Student: How does a binder grip a surface where greasy and aromatic side chains sit among acidic ones? That is the problem at this site on a universal stress protein from Alphaproteobacteria.

The target sequence: MYKHILVPVSFDAGYDYLDPFPIAKALAEPDARISLIHVLEEVPSYAISYMPDDFRAESREAIRNDLQEKAADIPNAEVWVVDGHAGRTILDWAEEHGVDLIVMASHHPGLGDYLIGSTAARVVRHAQCAVHVMR

The starting minibinder, 80 residues long: SERERALRELAALLRRIRREGMSEEEVRREVRAFFRRYAGASPSTQSAITEILFEVPFIREMDEETFRRLLERIEEAKAQ

Here is the predicted structure of the unmutated complex.
């Protein structure tokens, strides 16, 4: 059983087919921390001028609210929105915060059943903790 | 859906940018206006249109094959 479970959340279409929370709850110790994280990819400097000044702040708030709704009935849940590259940020966050299990999807929507998404592949290959990959 | 509508509007804007030979200033103005209209959209919609934003600076000079592939990518994202 695990004491701190990290659940990366994506908002790509089709991601909701793979609900991670039953698995996270099943593998959690009674008082485990469950952290939901979304990694918000930084907008390249060459593209920033095409984006309204407050769009990113509004996006971050909308994402945080969505994560809080997903966490509403999960005991000891925390929500995090962090900037960075998805795979690297997940790995760095997990190590920094003592995560002992990562629960994530095996592939990006739109890649079909034949491929593991690049984020999941990086996490599985480099994690220093257990990883549960949902199929 | 909101996501589908947003992506359809964005694809139409990208086609118009090339068809009308918009200047960089015109592109910036039109794309900023598009994104402003969707500032309150769902995270799924915002994620989808932001992903396409990375391509916008290159739309004016993109070759036809690369542009067609981008439009196909947008069409696939509507179905996702």
């Amino acid at each position: 059983m695990y004491k701190h479970i990290l659940v990366p959340v994506s908002f790509d279409a089709g991601y909701d087919y793979l609900d991670p929370f039953p698995i996270a709850k099943a593998l959690a110790e009674p008082d485990a921390r469950i952290s939901l994280i979304h990694v918000l990819e930084e907008v390249p400097s060459y593209a920033i001028s095409y984006m309204p000044d407050d769009f990113r702040a509004e996006s971050r708030e909308a994402i945080r609210n969505d994560l809080q709704e997903k966490a509403a009935d999960i005991p000891n849940a925390e929500v995090w929105v962090v900037d960075g590259h998805a795979g690297r940020t997940i790995l760095d966050w997990a190590e920094e915060h003592g995560v002992d299990l990562i629960v994530m999807a095996s592939h990006h929507p739109g890649l079909g059943d034949y491929l593991i998404g690049s984020t999941a592949a990086r996490v599985v290959r480099h994690a220093q903790c257990a990883v549960h990959v949902m199929r | 859906s909101e996501r589908e509508r947003a992506l359809r509007e964005l694809a139409a804007l990208l086609r118009r940018i090339r068809r009308e030979g918009m200047s960089e200033e015109e592109v910036r103005r039109e794309v900023r206006a598009f994104f402003r209209r969707y500032a309150g959209a769902s995270p799924s919609t915002q994620s989808a249109i932001t992903e396409i934003l990375f391509e916008v600076p290159f739309i004016r000079e993109m070759d036809e094959e690369t542009f067609r592939r981008l439009l196909e990518r947008i069409e696939e994202a509507k179905a996702q």

Tutor: It has to cover the greasy patches while accommodating the charges. All structures and outcomes here are computed predictions rather than measurements. The binder's second and third helices flank target Tyr50, and the third also reaches target Phe11, Tyr46 and Phe55.

Student: What does Ser47Thr/Phe54Pro do to the binder in the first round?

Tutor: It ranks higher and becomes the best design so far. In the third helix, Phe54 lies against target Val43 and Pro44. Proline keeps the Pro44 contact and adds a backbone hydrogen bond to target Tyr46, so a compact residue may fit better. Thr47 only grazes target Phe11, though its share cannot be separated.

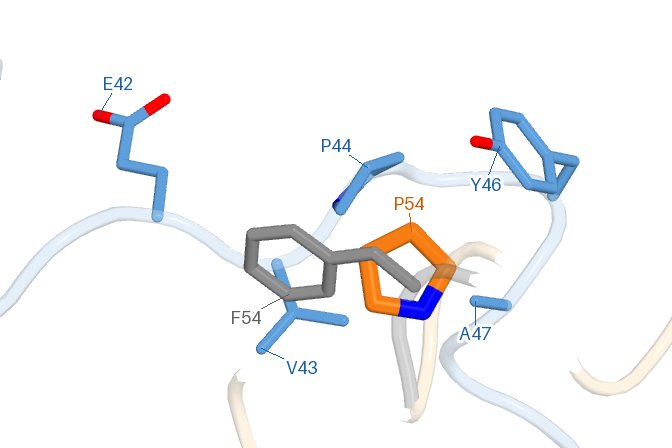
Phe54Pro near target Val43, Pro44 and Tyr46, with the old side chain gray, the new one orange and target residues blue. Only one of the repeated predictions is pictured each time, with dashes for its possible hydrogen bonds; the text counts only contacts that most of the models share.

Student: Building on that, what about Ala39Arg/Ile59Val?

Tutor: This pair ranks higher and is carried forward too. Ala39, in a binder loop, hardly reaches the target. Arginine is long enough to lie against target Phe55 and form salt bridges with target Asp54 and Glu58. That is the likelier source of the gain, since neither Ile59 nor Val59 makes steady contact.

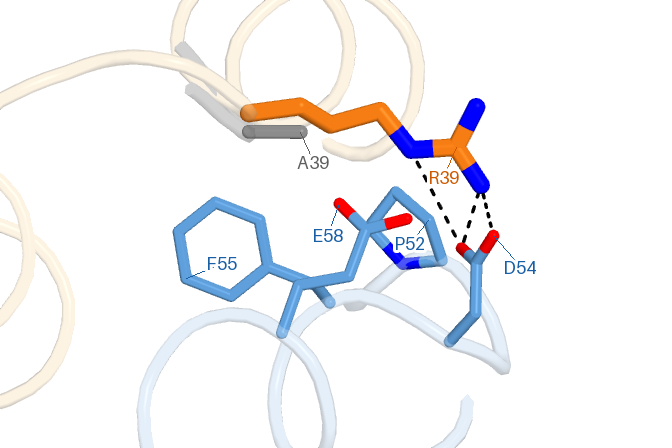
Ala39Arg beside target Asp54, Phe55 and Glu58.

Student: And Pro43Gln/Thr50Met?

Tutor: The design ranks far lower, so both are dropped. Pro43, in the third helix, nestles against target Phe11, Ala62 and Ile63, while glutamine retains only Phe11. A flexible, polar side chain probably suits that nonpolar patch poorly. Met50 adds target Phe55 to threonine's contact with target Met51, but could carry a cost of its own.

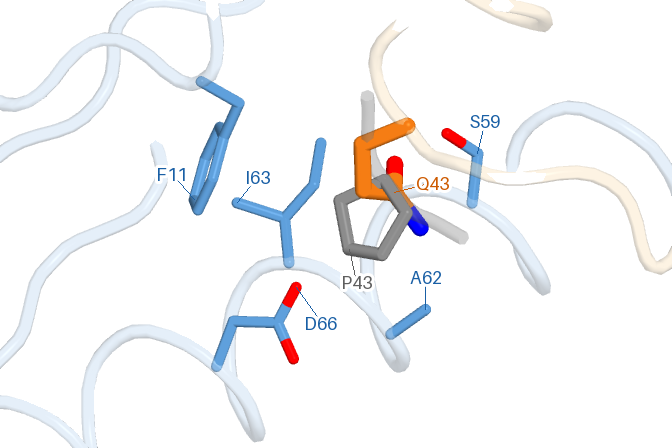
Pro43Gln with target Phe11, Ala62 and Ile63.

Student: How does Val31Trp/Gln46Leu fare?

Tutor: It ranks lower than the best design so far. In the second helix, Trp31 meets target Tyr50 as valine does, perhaps with too much bulk. In the third, Leu46 still touches target Phe55 and Ser59 but cannot make glutamine's hydrogen bond to the serine. Either could be responsible.

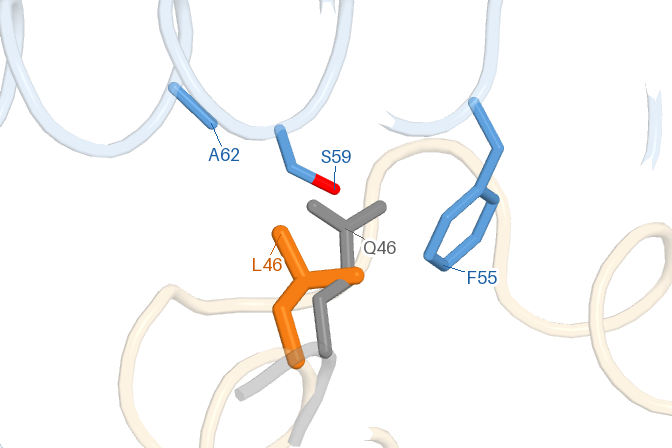
Gln46Leu next to target Phe55 and Ser59.

Student: What happens with Pro54Tyr/Pro57Tyr?

Tutor: That ranks far lower. Tyr54 regains target Val43 but loses the backbone hydrogen bond to target Tyr46. Pro57, also in the third helix, fits against target Tyr46, Ala47 and Tyr50, whereas tyrosine touches only Tyr46. Large rings seem unable to settle in as closely as the prolines.

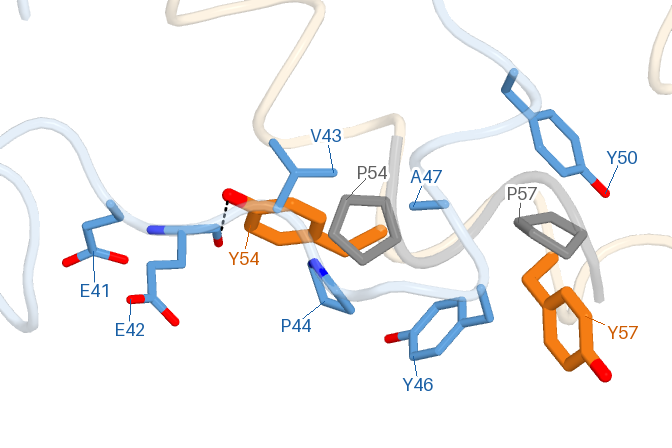
Pro54Tyr and Pro57Tyr with target Val43, Pro44, Tyr46, Ala47 and Tyr50.

Student: What about Arg3Ile/Phe58Gln?

Tutor: The ranking hardly moves, and neither is kept. Ile3, in the first helix, gives up arginine's hydrogen bond to the backbone of target Phe11. Gln58 only brushes target Tyr46, which phenylalanine rests against. Both contacts look dispensable, though new ones, including binder Thr47 against target Phe11, may compensate.

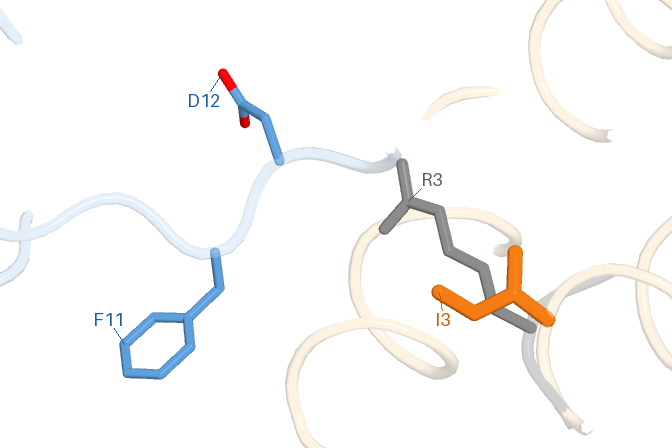
Arg3Ile near target Phe11 and Asp12.

Student: And Val31Leu/Phe58Ser?

Tutor: This one ranks lower. Leu31 still touches target Tyr50, while Ser58 lets go of target Tyr46 entirely. That loss may matter, but glutamine is tolerated with little contact. Both larger replacements for Val31 appear in designs that rank lower, which hints at limited room there.

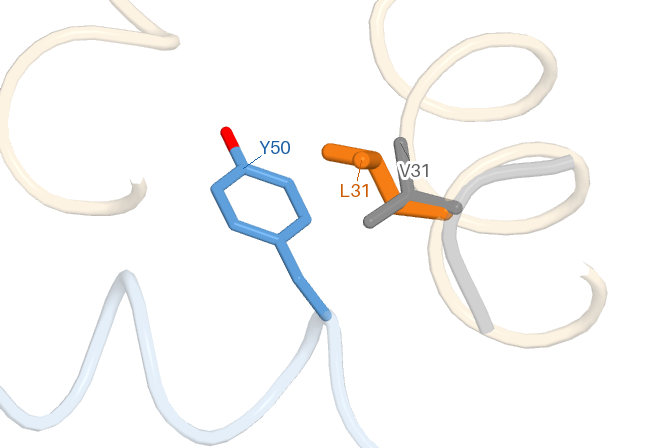
Val31Leu against target Tyr50.

Student: Where does Val27Phe/Phe35Leu land?

Tutor: It ranks far lower, although both second-helix positions keep their partners: target Tyr50 for Phe27, and target Met51, Pro52 and Phe55 for Leu35. Binder Arg28, Arg32 and Gln46 each lose some packing. Perhaps the altered sizes shift the helix, but the contacts do not clearly explain so large a drop.

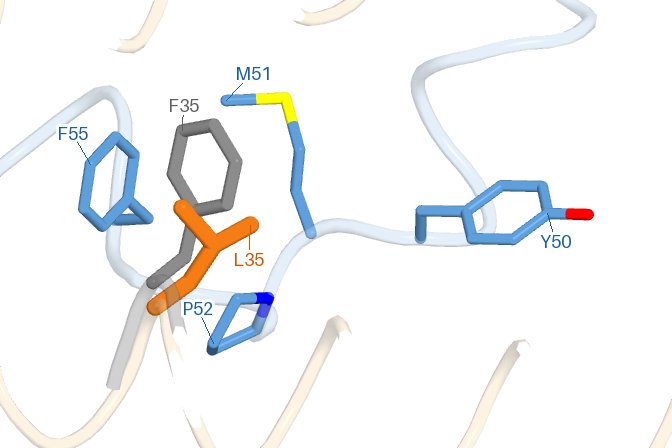
Phe35Leu with target Met51, Pro52 and Phe55.

Student: What comes of Gln46Asn/Pro54Tyr?

Tutor: The pair ranks lower. Asn46 preserves glutamine's contacts, including the hydrogen bond to target Ser59. Tyr54 again trades the backbone bond to target Tyr46 for contact with target Val43, and binder Phe35 and Thr50 slip off target Met51. Suspicion falls on the aromatic ring at 54.

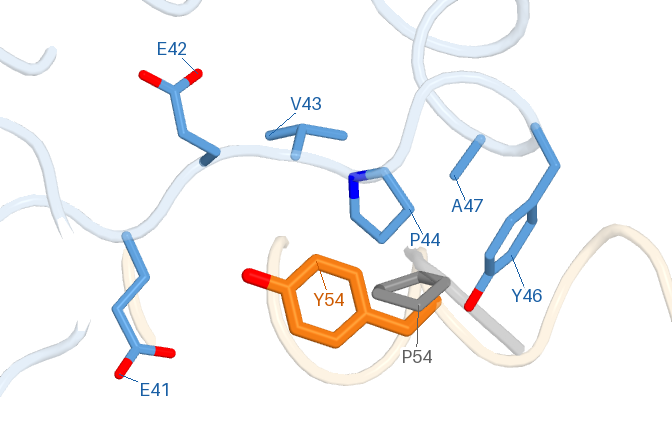
Pro54Tyr beside target Val43, Pro44 and Tyr46.

Student: How about Arg28Leu/Pro57Met?

Tutor: It also ranks lower. Leu28, in the second helix, stays against target Ser49 and Tyr50 but lacks a polar group to replace arginine's hydrogen bond to the serine. Met57 reaches target Tyr46 and Tyr50 yet misses Ala47, and binder Pro54 loses its backbone bond. Both substitutions plausibly loosen the fit.

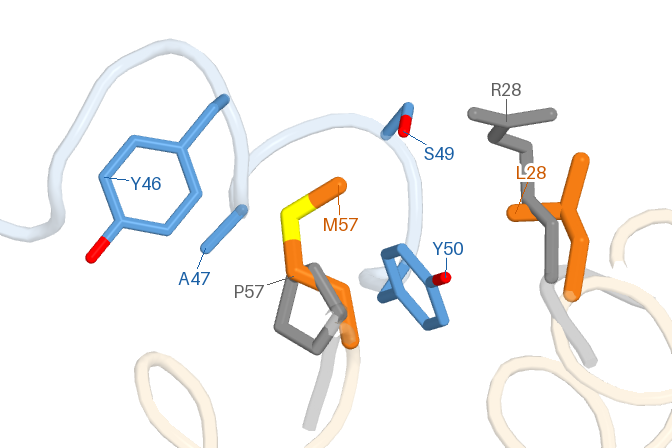
Pro57Met and Arg28Leu around target Tyr46, Ala47, Ser49 and Tyr50.

Student: And Arg32His/Tyr38Phe?

Tutor: That ranks about level, so the best design so far stands. Arg32, in the second helix, hydrogen bonds to the backbone of target Ser49 and Met51. His32 instead bonds backbone to backbone with target Tyr50 and extends its packing to target Pro52, apparently a fair exchange. Phe38 skims target Phe55 just as tyrosine does.

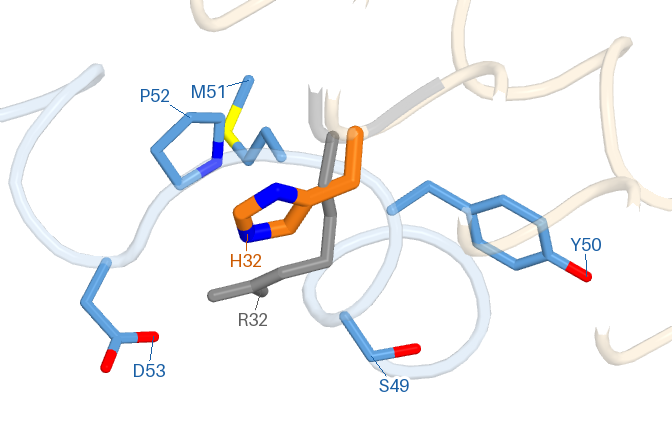
Arg32His along target Ser49, Tyr50, Met51 and Pro52.

Student: What does Gln46Ile/Pro54Ile do?

Tutor: It ranks about the same and is set aside. Ile46 touches target Phe55 and Ser59, and Ile54 touches target Pro44 and Tyr46, but the hydrogen bonds at both positions vanish. Neither bond seems essential, then. Proline's advantage over aromatic residues at 54 may be mostly one of size and shape.

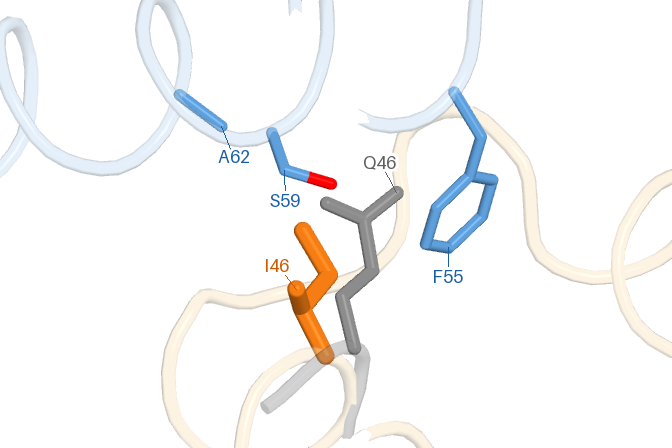
Gln46Ile with target Phe55 and Ser59.

Student: What about Arg39Met/Glu51Val?

Tutor: There is no real change in rank, and neither is adopted. Met39 lies along target Asp54, Phe55 and Glu58 without salt bridges. Val51, in the third helix, removes a negative charge near target Asp12. Either reach matters more than charge at 39, or relieving that repulsion offsets the lost bridges.

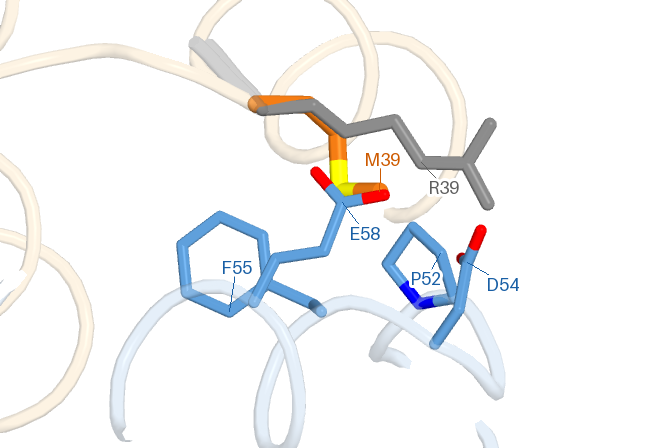
Arg39Met next to target Asp54, Phe55 and Glu58.

Student: And Tyr38Ile/Pro57Gly?

Tutor: The result ranks far lower. Ile38 makes fuller contact with target Phe55, but Gly57, with no side chain, abandons target Tyr46 and Ala47 and scarcely reaches Tyr50. Binder Val56 loses that tyrosine too. Removing proline's rigid, nonpolar ring is the likelier cause.

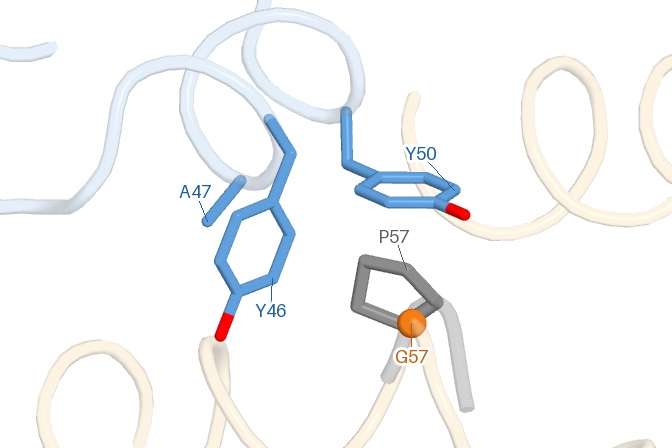
Pro57Gly facing target Tyr46, Ala47 and Tyr50.

Student: How does Gly21Arg/Gln46Ala compare?

Tutor: It ranks roughly even and is not kept. Loop position 21 makes no steady target contact with either residue. Ala46 keeps target Phe55 and loses Ser59, while binder Ile49 gains packing against the same phenylalanine. Again, the hydrogen bond from 46 looks optional.

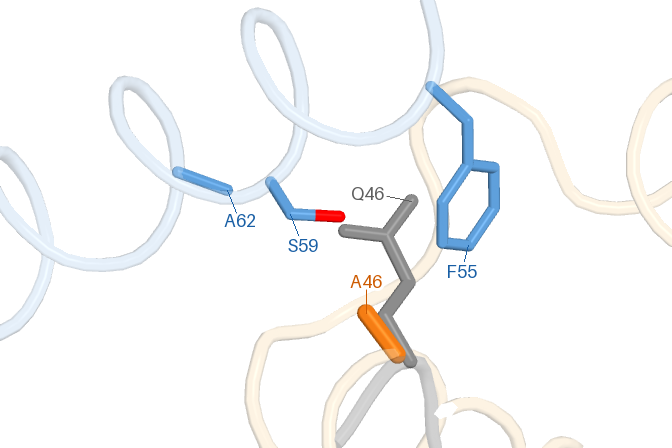
Gln46Ala near target Phe55 and Ser59.

Student: What happens with Tyr38Trp/Ile49Leu?

Tutor: The design ranks lower. Despite its size, Trp38 only grazes target Phe55, as tyrosine does, and Leu49 loses isoleucine's faint contact with it. Binder Thr50 and Val56 come away from target Met51 and Tyr50, respectively. Disturbed packing between the binder's helices is possible, but the direct contacts explain little.

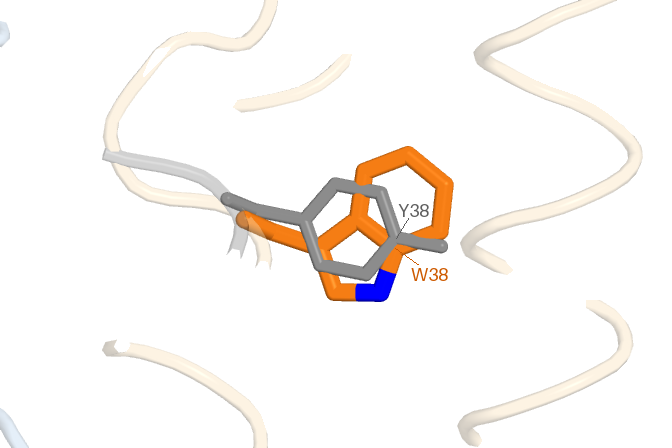
Tyr38Trp, with no target residue close enough to be drawn.

Student: Which design comes out best overall?

Tutor: The one from the second round, carrying Ala39Arg/Ser47Thr/Phe54Pro/Ile59Val. It ranks far higher than the start, and its interface is predicted with confidence.

Its sequence: SERERALRELAALLRRIRREGMSEEEVRREVRAFFRRYRGASPSTQTAITEILPEVPFVREMDEETFRRLLERIEEAKAQ

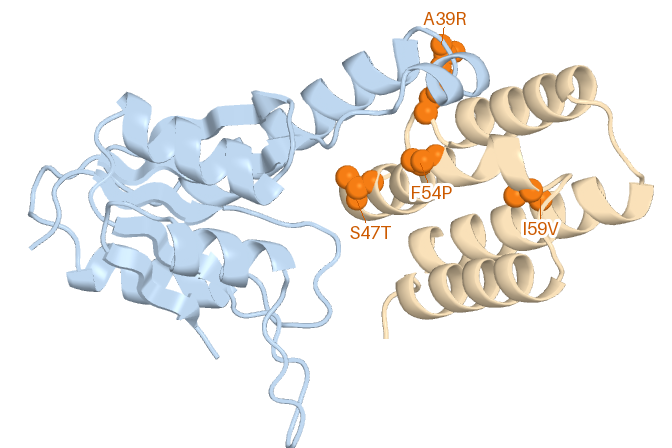
The whole final complex, with the target pale blue, the binder pale orange and side chains that differ from the start as orange spheres.

Student: So what does this target want from a binder?

Tutor: The predictions favor close, mostly nonpolar packing, though paired substitutions make each position's role an inference. Binder Pro57 fits target Tyr46, Ala47 and Tyr50, and every design replacing it ranks lower. Pro43 suits the patch at target Phe11, Ala62 and Ile63, while position 54 prefers proline or isoleucine beside target Pro44. Small valines at 27 and 31 suit target Tyr50, and aromatic Phe35 covers target Met51, Pro52 and Phe55.

Among polar contacts, the predictions favor keeping Arg28's hydrogen bond to target Ser49 and a long side chain, such as arginine, at 39 beside target Asp54 and Glu58. Positions 3, 32 and 46 look more forgiving. What they disfavor is aromatic bulk at 27, 54 or 57, anything larger than valine at 31, glycine at 57 and a flexible polar residue at 43.